# Mutating a minibinder against an SRPBCC family protein

The target is a bacterial SRPBCC family protein.

Target sequence: MIHVDYSTIIPAPIASVWSIVADFNGLPNWHPAATESYIEDGKHNGEVGCIRNFALSDGSGRVRETLLAISQIDHSLTYDMLDAPLPFIDYVAIMSFQAITDRDETFARWVADFKAGDGRDDHWQAFVRDEVFAGGFKALEKAIRS

Starting binder sequence: SEEEIEEEIEELLEEKLEFALEGFAESEDMLENFLKFFEGLEKTVKNRIKKFPERAKLYLNAFKKVKKKGYKEFEEIQKQ

Structure prediction before any mutation:
């Protein structure tokens, strides 16, 4: 079982951060890995149980992820990975945000647990931590300004 | 300023390009995946323009710059 727990400070108010992240289907608007997304089967974007289907930026295929939980009060969401051109098994992740009130900034945390079907555990742990989570939060900061 | 906003958009799109370029090394058809990337990036830009139509010119300018850079970088990769 691979575990990733990445956190950082985003120099922006939590309302600004959450307004982007809470848009489940809006992943391509901020995350470098995604270029186009739709919600399957006509479900409402942000409905628990909806599935986002998005194209990976490298052209390797599409990823399907179910929204398992979302809290507007706690500023958190939980999702799985149903299908991807990645050897991930039993992937579940949580994104969460907390206000740092004395500077109007945001503590951001992204946690995932999964297995690698190809046995390359160290490779995939570093990939998720560095490219997906760290790279994603860096890009989120830029998306807030644009 | 509009120049600052356009630069931030350009950097955001460049991060998608950088992610895509890192993924190409293990692809079976690097050229096909490169072309698919720009099809996807164009959809990203169109969706942003629908949401923020007042910034359409900035998104289109940023897209053109990133596309030019991406083709140049891809040609450099193919030389090796």

All structures here are modeled, so every binding effect is a prediction rather than a measurement.

## 1. L12->V

Problem: Is L12->V, in the binder's first helix, likely to reinforce the interaction with the target?

Solution: No, it likely undermines it. L12 rests against the target's W30, A139 and A143, a hydrophobic patch that the shorter valine may fail to reach. The mutant cannot be placed reliably, and the starting binder remains the parent sequence, the best design so far.

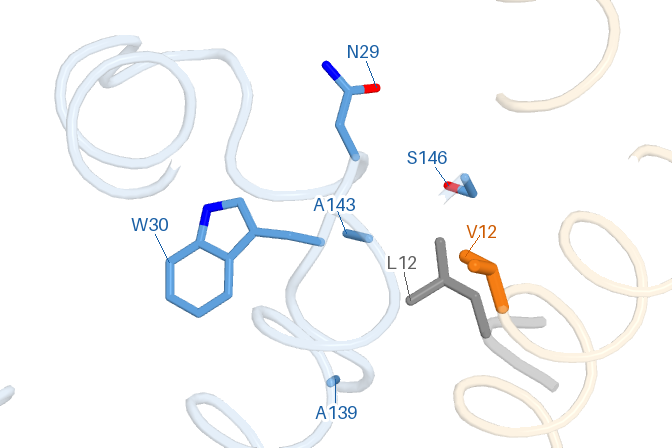
L12->V, with the old side chain in gray, the new one in orange, and target residues including W30, A139 and A143 in blue. Throughout, dashed lines are the polar contacts of just the one model drawn; the discussion ignores those that don't recur across predictions.

## 2. K43->N

Problem: Would K43->N, in the second helix, hurt the binder's predicted grip?

Solution: Yes, binding is expected to weaken. K43 lies against E36 on a target strand. The mutant's pose is uncertain, but a short, neutral asparagine plausibly suits this acidic neighbor less well.

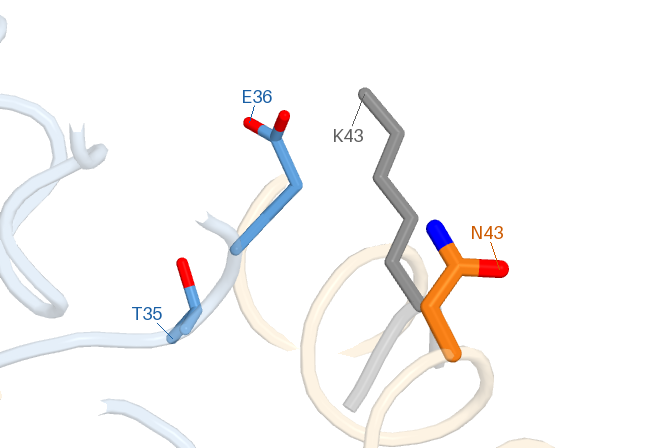
K43->N beside target residues T35 and E36.

## 3. F37->Y

Problem: Does F37->Y, in the second helix, leave the binder's predicted affinity intact?

Solution: No, predicted affinity drops. F37 contacts the target's T35 and S57. Tyrosine's added hydroxyl may be hard to accommodate there, though no dependable model of this complex is available.

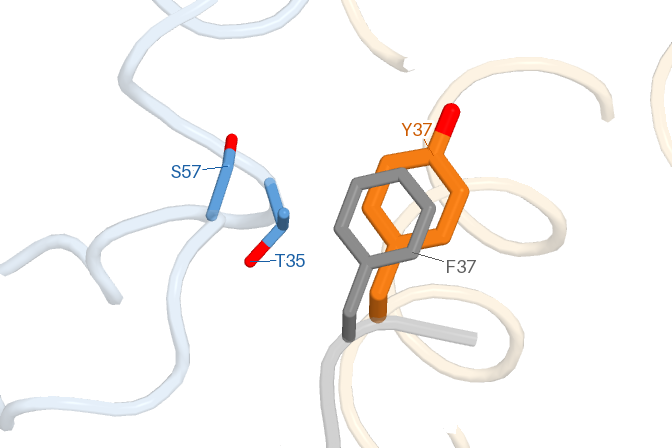
F37->Y with target residues T35 and S57.

## 4. N33->Y

Problem: Is the interaction likely to be reinforced by N33->Y in the binder's second helix?

Solution: No, it is likely undermined. N33 sits against G59 in a target loop. A bulky ring may fit poorly so near the backbone, although the mutant's placement is unresolved.

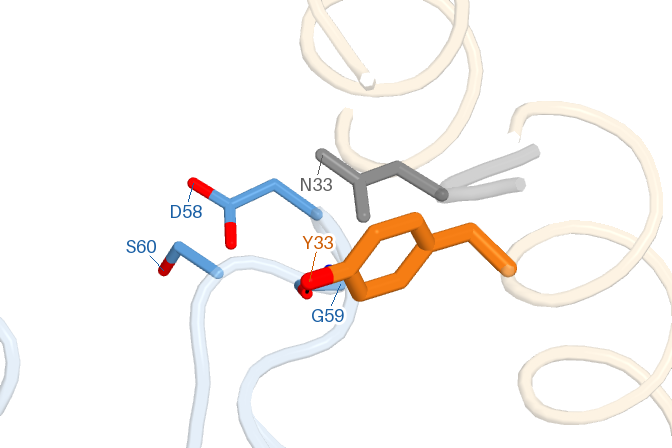
N33->Y near target residues D58, G59 and S60.

## 5. K16->R

Problem: Would K16->R, in the first helix, loosen the binder's modeled hold?

Solution: Yes, weaker binding is predicted. K16 hydrogen-bonds to the target backbone at P28, H31 and A34 and leans on P32. Arginine keeps the charge, but its broad, flat tip may not fit where lysine's compact amine does. The mutant has no trustworthy pose to confirm this.

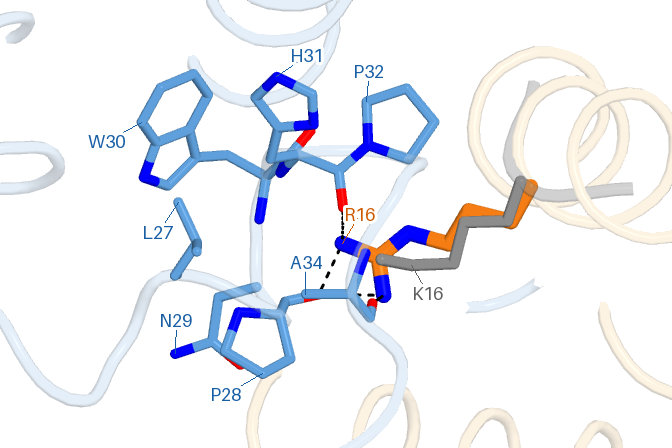
K16->R among target residues P28, H31, P32 and A34.

## 6. E22->K

Problem: Does E22->K, in the binder's first helix, leave computed affinity unchanged?

Solution: No, computed affinity increases. E22 holds a negative charge near the target's E131, whereas K22 lies against that glutamate and forms a salt bridge. Turning repulsion into attraction probably explains the gain. This mutant becomes the parent sequence.

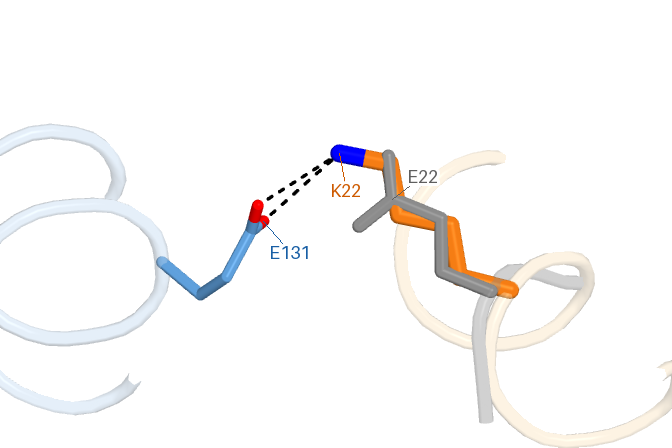
E22->K beside target residue E131.

## 7. F19->E

Problem: Is F19->E, in the binder's first helix, likely to strengthen the interaction?

Solution: No, it likely weakens it severely. F19 nestles against the target's P32, A33 and F127. The mutant cannot be positioned with confidence, but glutamate would presumably sacrifice aromatic packing and bring a charge onto a nonpolar surface.

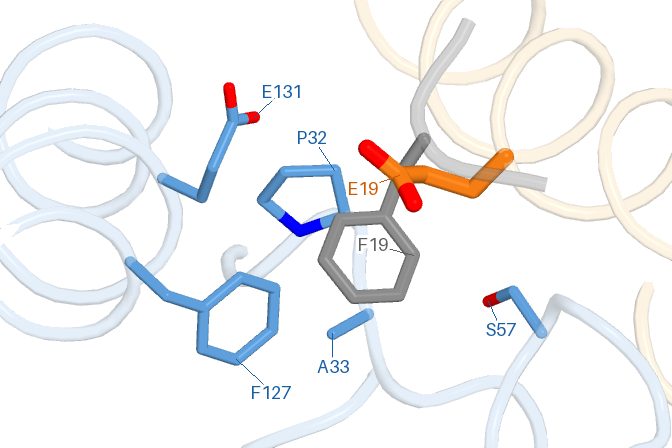
F19->E with target residues P32, A33 and F127.

## 8. K22->Y

Problem: Would K22->Y hurt the binder's predicted grip?

Solution: Yes, modeled binding weakens. Y22 touches the target's F127 and E131 but gives up the salt bridge, and binder F37 loses contact with target T35. With both glutamate and tyrosine trailing lysine, positive charge seems to be what matters here.

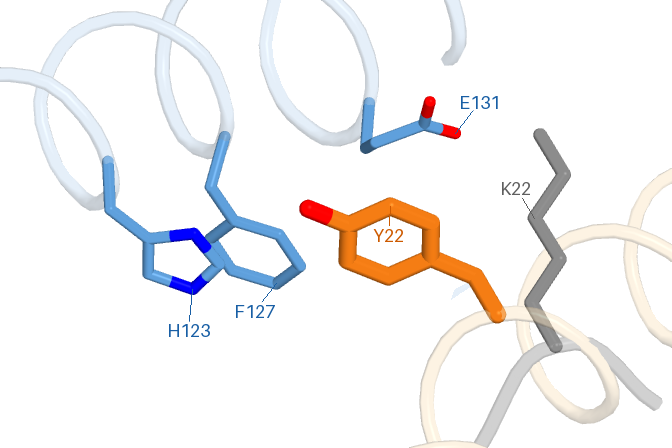
K22->Y near target residues F127 and E131.

## 9. E8->I

Problem: Does E8->I, early in the binder's first helix, leave predicted affinity as it is?

Solution: No, predicted affinity rises sharply. In the parent sequence, E8 forms a salt bridge with the target's R145. I8 trades it for packing against the target's K142, R145 and S146, suggesting that the hydrocarbon stems of those basic residues welcome a nonpolar partner.

Elsewhere, binder L12 reaches target K142, binder K36 meets target G59, and binder R48 hydrogen-bonds to target N29. Binder F37 and R55 lose their respective contacts with target T35 and S146. I8 joins K22 in the parent sequence.

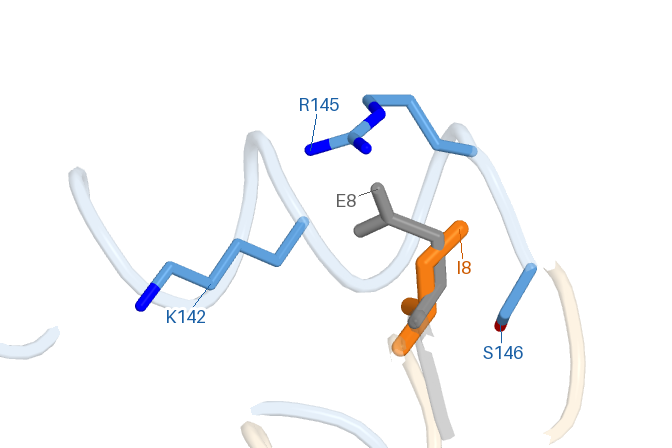
E8->I with target residues K142, R145 and S146.

## 10. F52->K

Problem: Is the interaction likely to be reinforced by F52->K in a binder loop?

Solution: No, it is likely undermined. F52 has no stable target contact, and K52 only grazes the target's S146. Binder I8, L12 and R48 lose contacts while E11 and F37 gain some, so the interface offers no clear explanation.

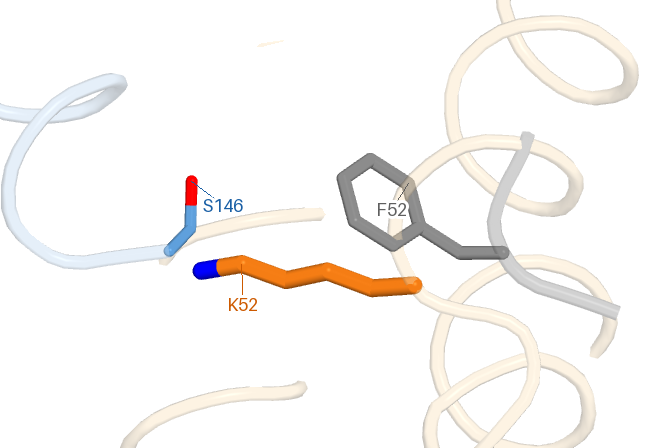
F52->K near target residue S146.

## 11. G40->N

Problem: Would G40->N, in the second helix, impair the binder's modeled hold?

Solution: Yes, binding is predicted to weaken. G40 just brushes the target's T35, while N40 presses against T35 and E36. Binder F37 regains its contact with target T35, but binder A20, K22 and K36 lose packing. The added side chain may nudge the two surfaces out of alignment.

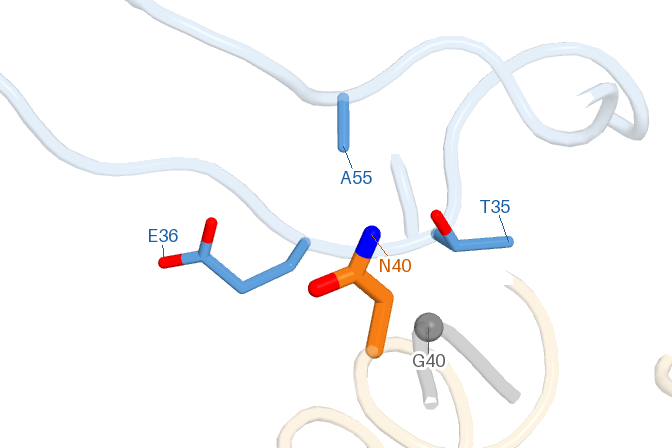
G40->N beside target residues T35 and E36.

## 12. N33->T

Problem: Does N33->T leave the binder's computed affinity intact?

Solution: No, computed affinity falls steeply. T33 still touches the target's G59, but binder A20 and K36 lose their contacts with that loop, among other shifts. Since tyrosine also fares worse, asparagine's particular shape and polarity may matter, though the contacts do not explain so large a drop.

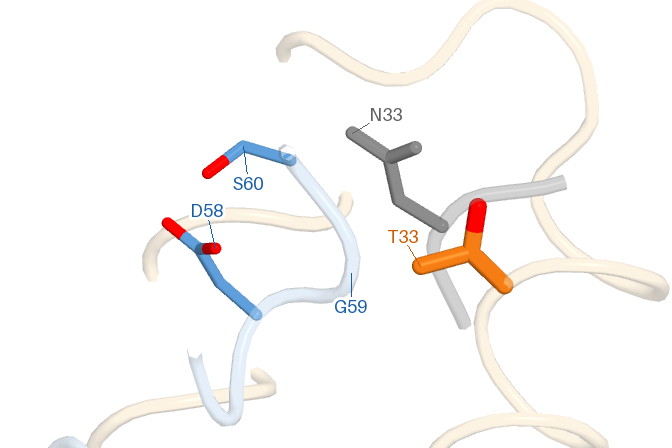
N33->T with target residues D58, G59 and S60.

## 13. K16->Y

Problem: Is K16->Y in the binder likely to reinforce the interaction?

Solution: No, it likely undermines it badly. Y16 packs more widely and hydrogen-bonds to the target backbone at P28, W30 and H31, but the bond to A34 and the positive charge are gone. Binder A20 and K36 also lose packing. Together with the arginine mutant, this suggests that these backbone carbonyls prefer a compact, charged amine.

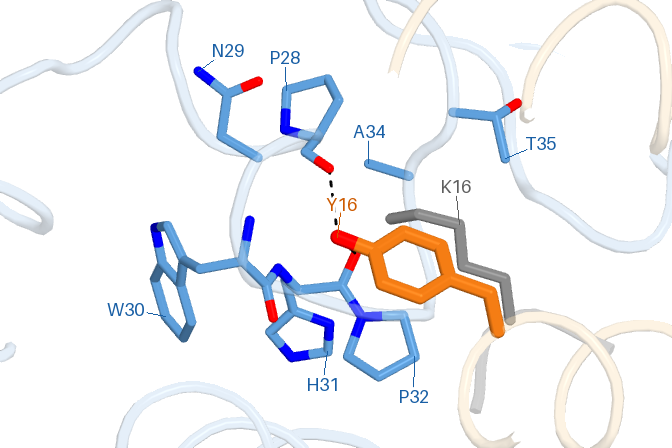
K16->Y among target residues P28, W30, H31, P32 and A34.

## 14. E15->D

Problem: Would E15->D, in the first helix, hurt the binder's predicted grip?

Solution: No, it is expected to improve it. D15 keeps the salt bridge to target K142 and the contact with P32, while shedding packing against A139 and K142. No new contact explains the gain, but a shorter side chain may give up less freedom in forming the bridge. D15 is carried into the parent sequence.

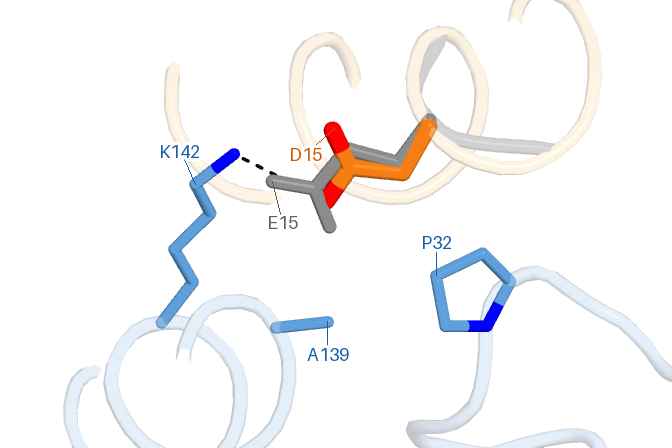
E15->D with target residues P32, A139 and K142.

## 15. E11->D

Problem: Does E11->D, in the first helix, preserve the binder's predicted affinity?

Solution: Yes, predicted affinity is about the same. E11 skims the target's K142, and D11 makes fuller contact with it. Either acid appears adequate beside this lysine, and the parent sequence keeps E11.

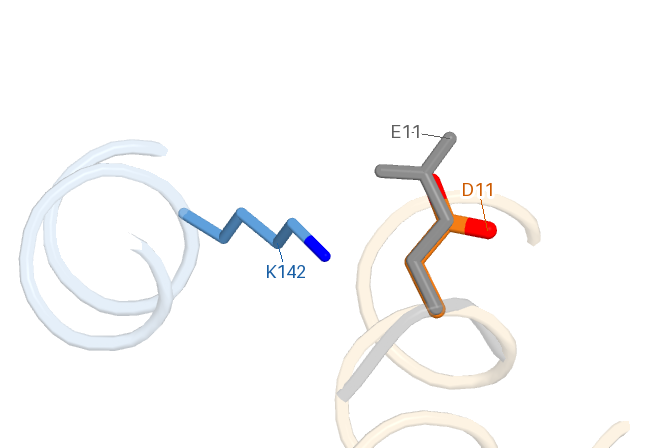
E11->D beside target residue K142.

## 16. L12->E

Problem: Is the interaction likely to be strengthened by L12->E in the binder?

Solution: No, it is likely much weaker. L12 now rests on the target's A139, K142 and A143, whereas E12 scarcely reaches K142, A143 and S146. Binder I8 also loses contact with target K142. As with valine, the result suggests a need for a sizable hydrophobic side chain.

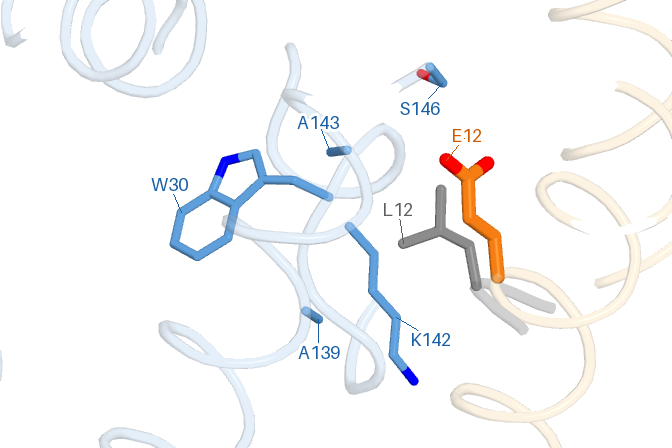
L12->E near target residues A139, K142, A143 and S146.

## 17. F37->I

Problem: Would F37->I loosen the binder's modeled hold?

Solution: Yes, far weaker binding is predicted. F37 now only grazes the target's S57, as does I37. Despite some gains elsewhere, binder L12, D15 and F24 lose contact with target A139, P32 and D58, respectively. Phenylalanine may help position the binder's helices in a way that neither isoleucine nor tyrosine reproduces.

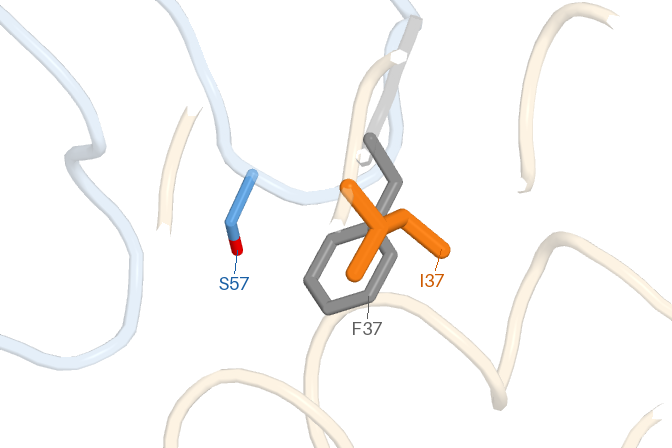
F37->I beside target residue S57.

## What this target wants from a binder

The best design combines E8->I, E15->D and E22->K. It is predicted to bind far better than the starting binder, and its interface is modeled with confidence.

Final sequence: SEEEIEEIIEELLEDKLEFALKGFAESEDMLENFLKFFEGLEKTVKNRIKKFPERAKLYLNAFKKVKKKGYKEFEEIQKQ

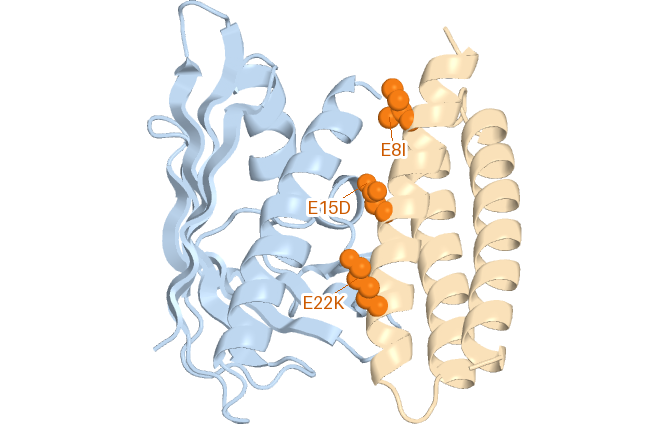
The final complex, with the target in pale blue, the binder in pale orange, and the side chains changed by E8->I, E15->D and E22->K as orange spheres.

The first helix carries much of the interface. There the predictions favor hydrophobic I8 and L12 against the target stretch from A139 to S146, and aromatic F19 against target P32, A33 and F127. They also favor well-matched charges: K16 for the target backbone at P28, H31 and A34, D15 for target K142, and K22 for target E131.

In the binder's second helix, the predictions favor keeping N33, F37, the tiny G40 and the positive K43, as well as F52 in the following loop. Binder T44 and R48 supply hydrogen bonds but are untested.

The predictions argue against acids at binder positions 12, 19 and 22, added bulk at 40, and replacing K16 with arginine or tyrosine. Extra contact alone is a poor guide: Y16, Y22 and N40 all pack more widely against the target, yet all lower predicted affinity.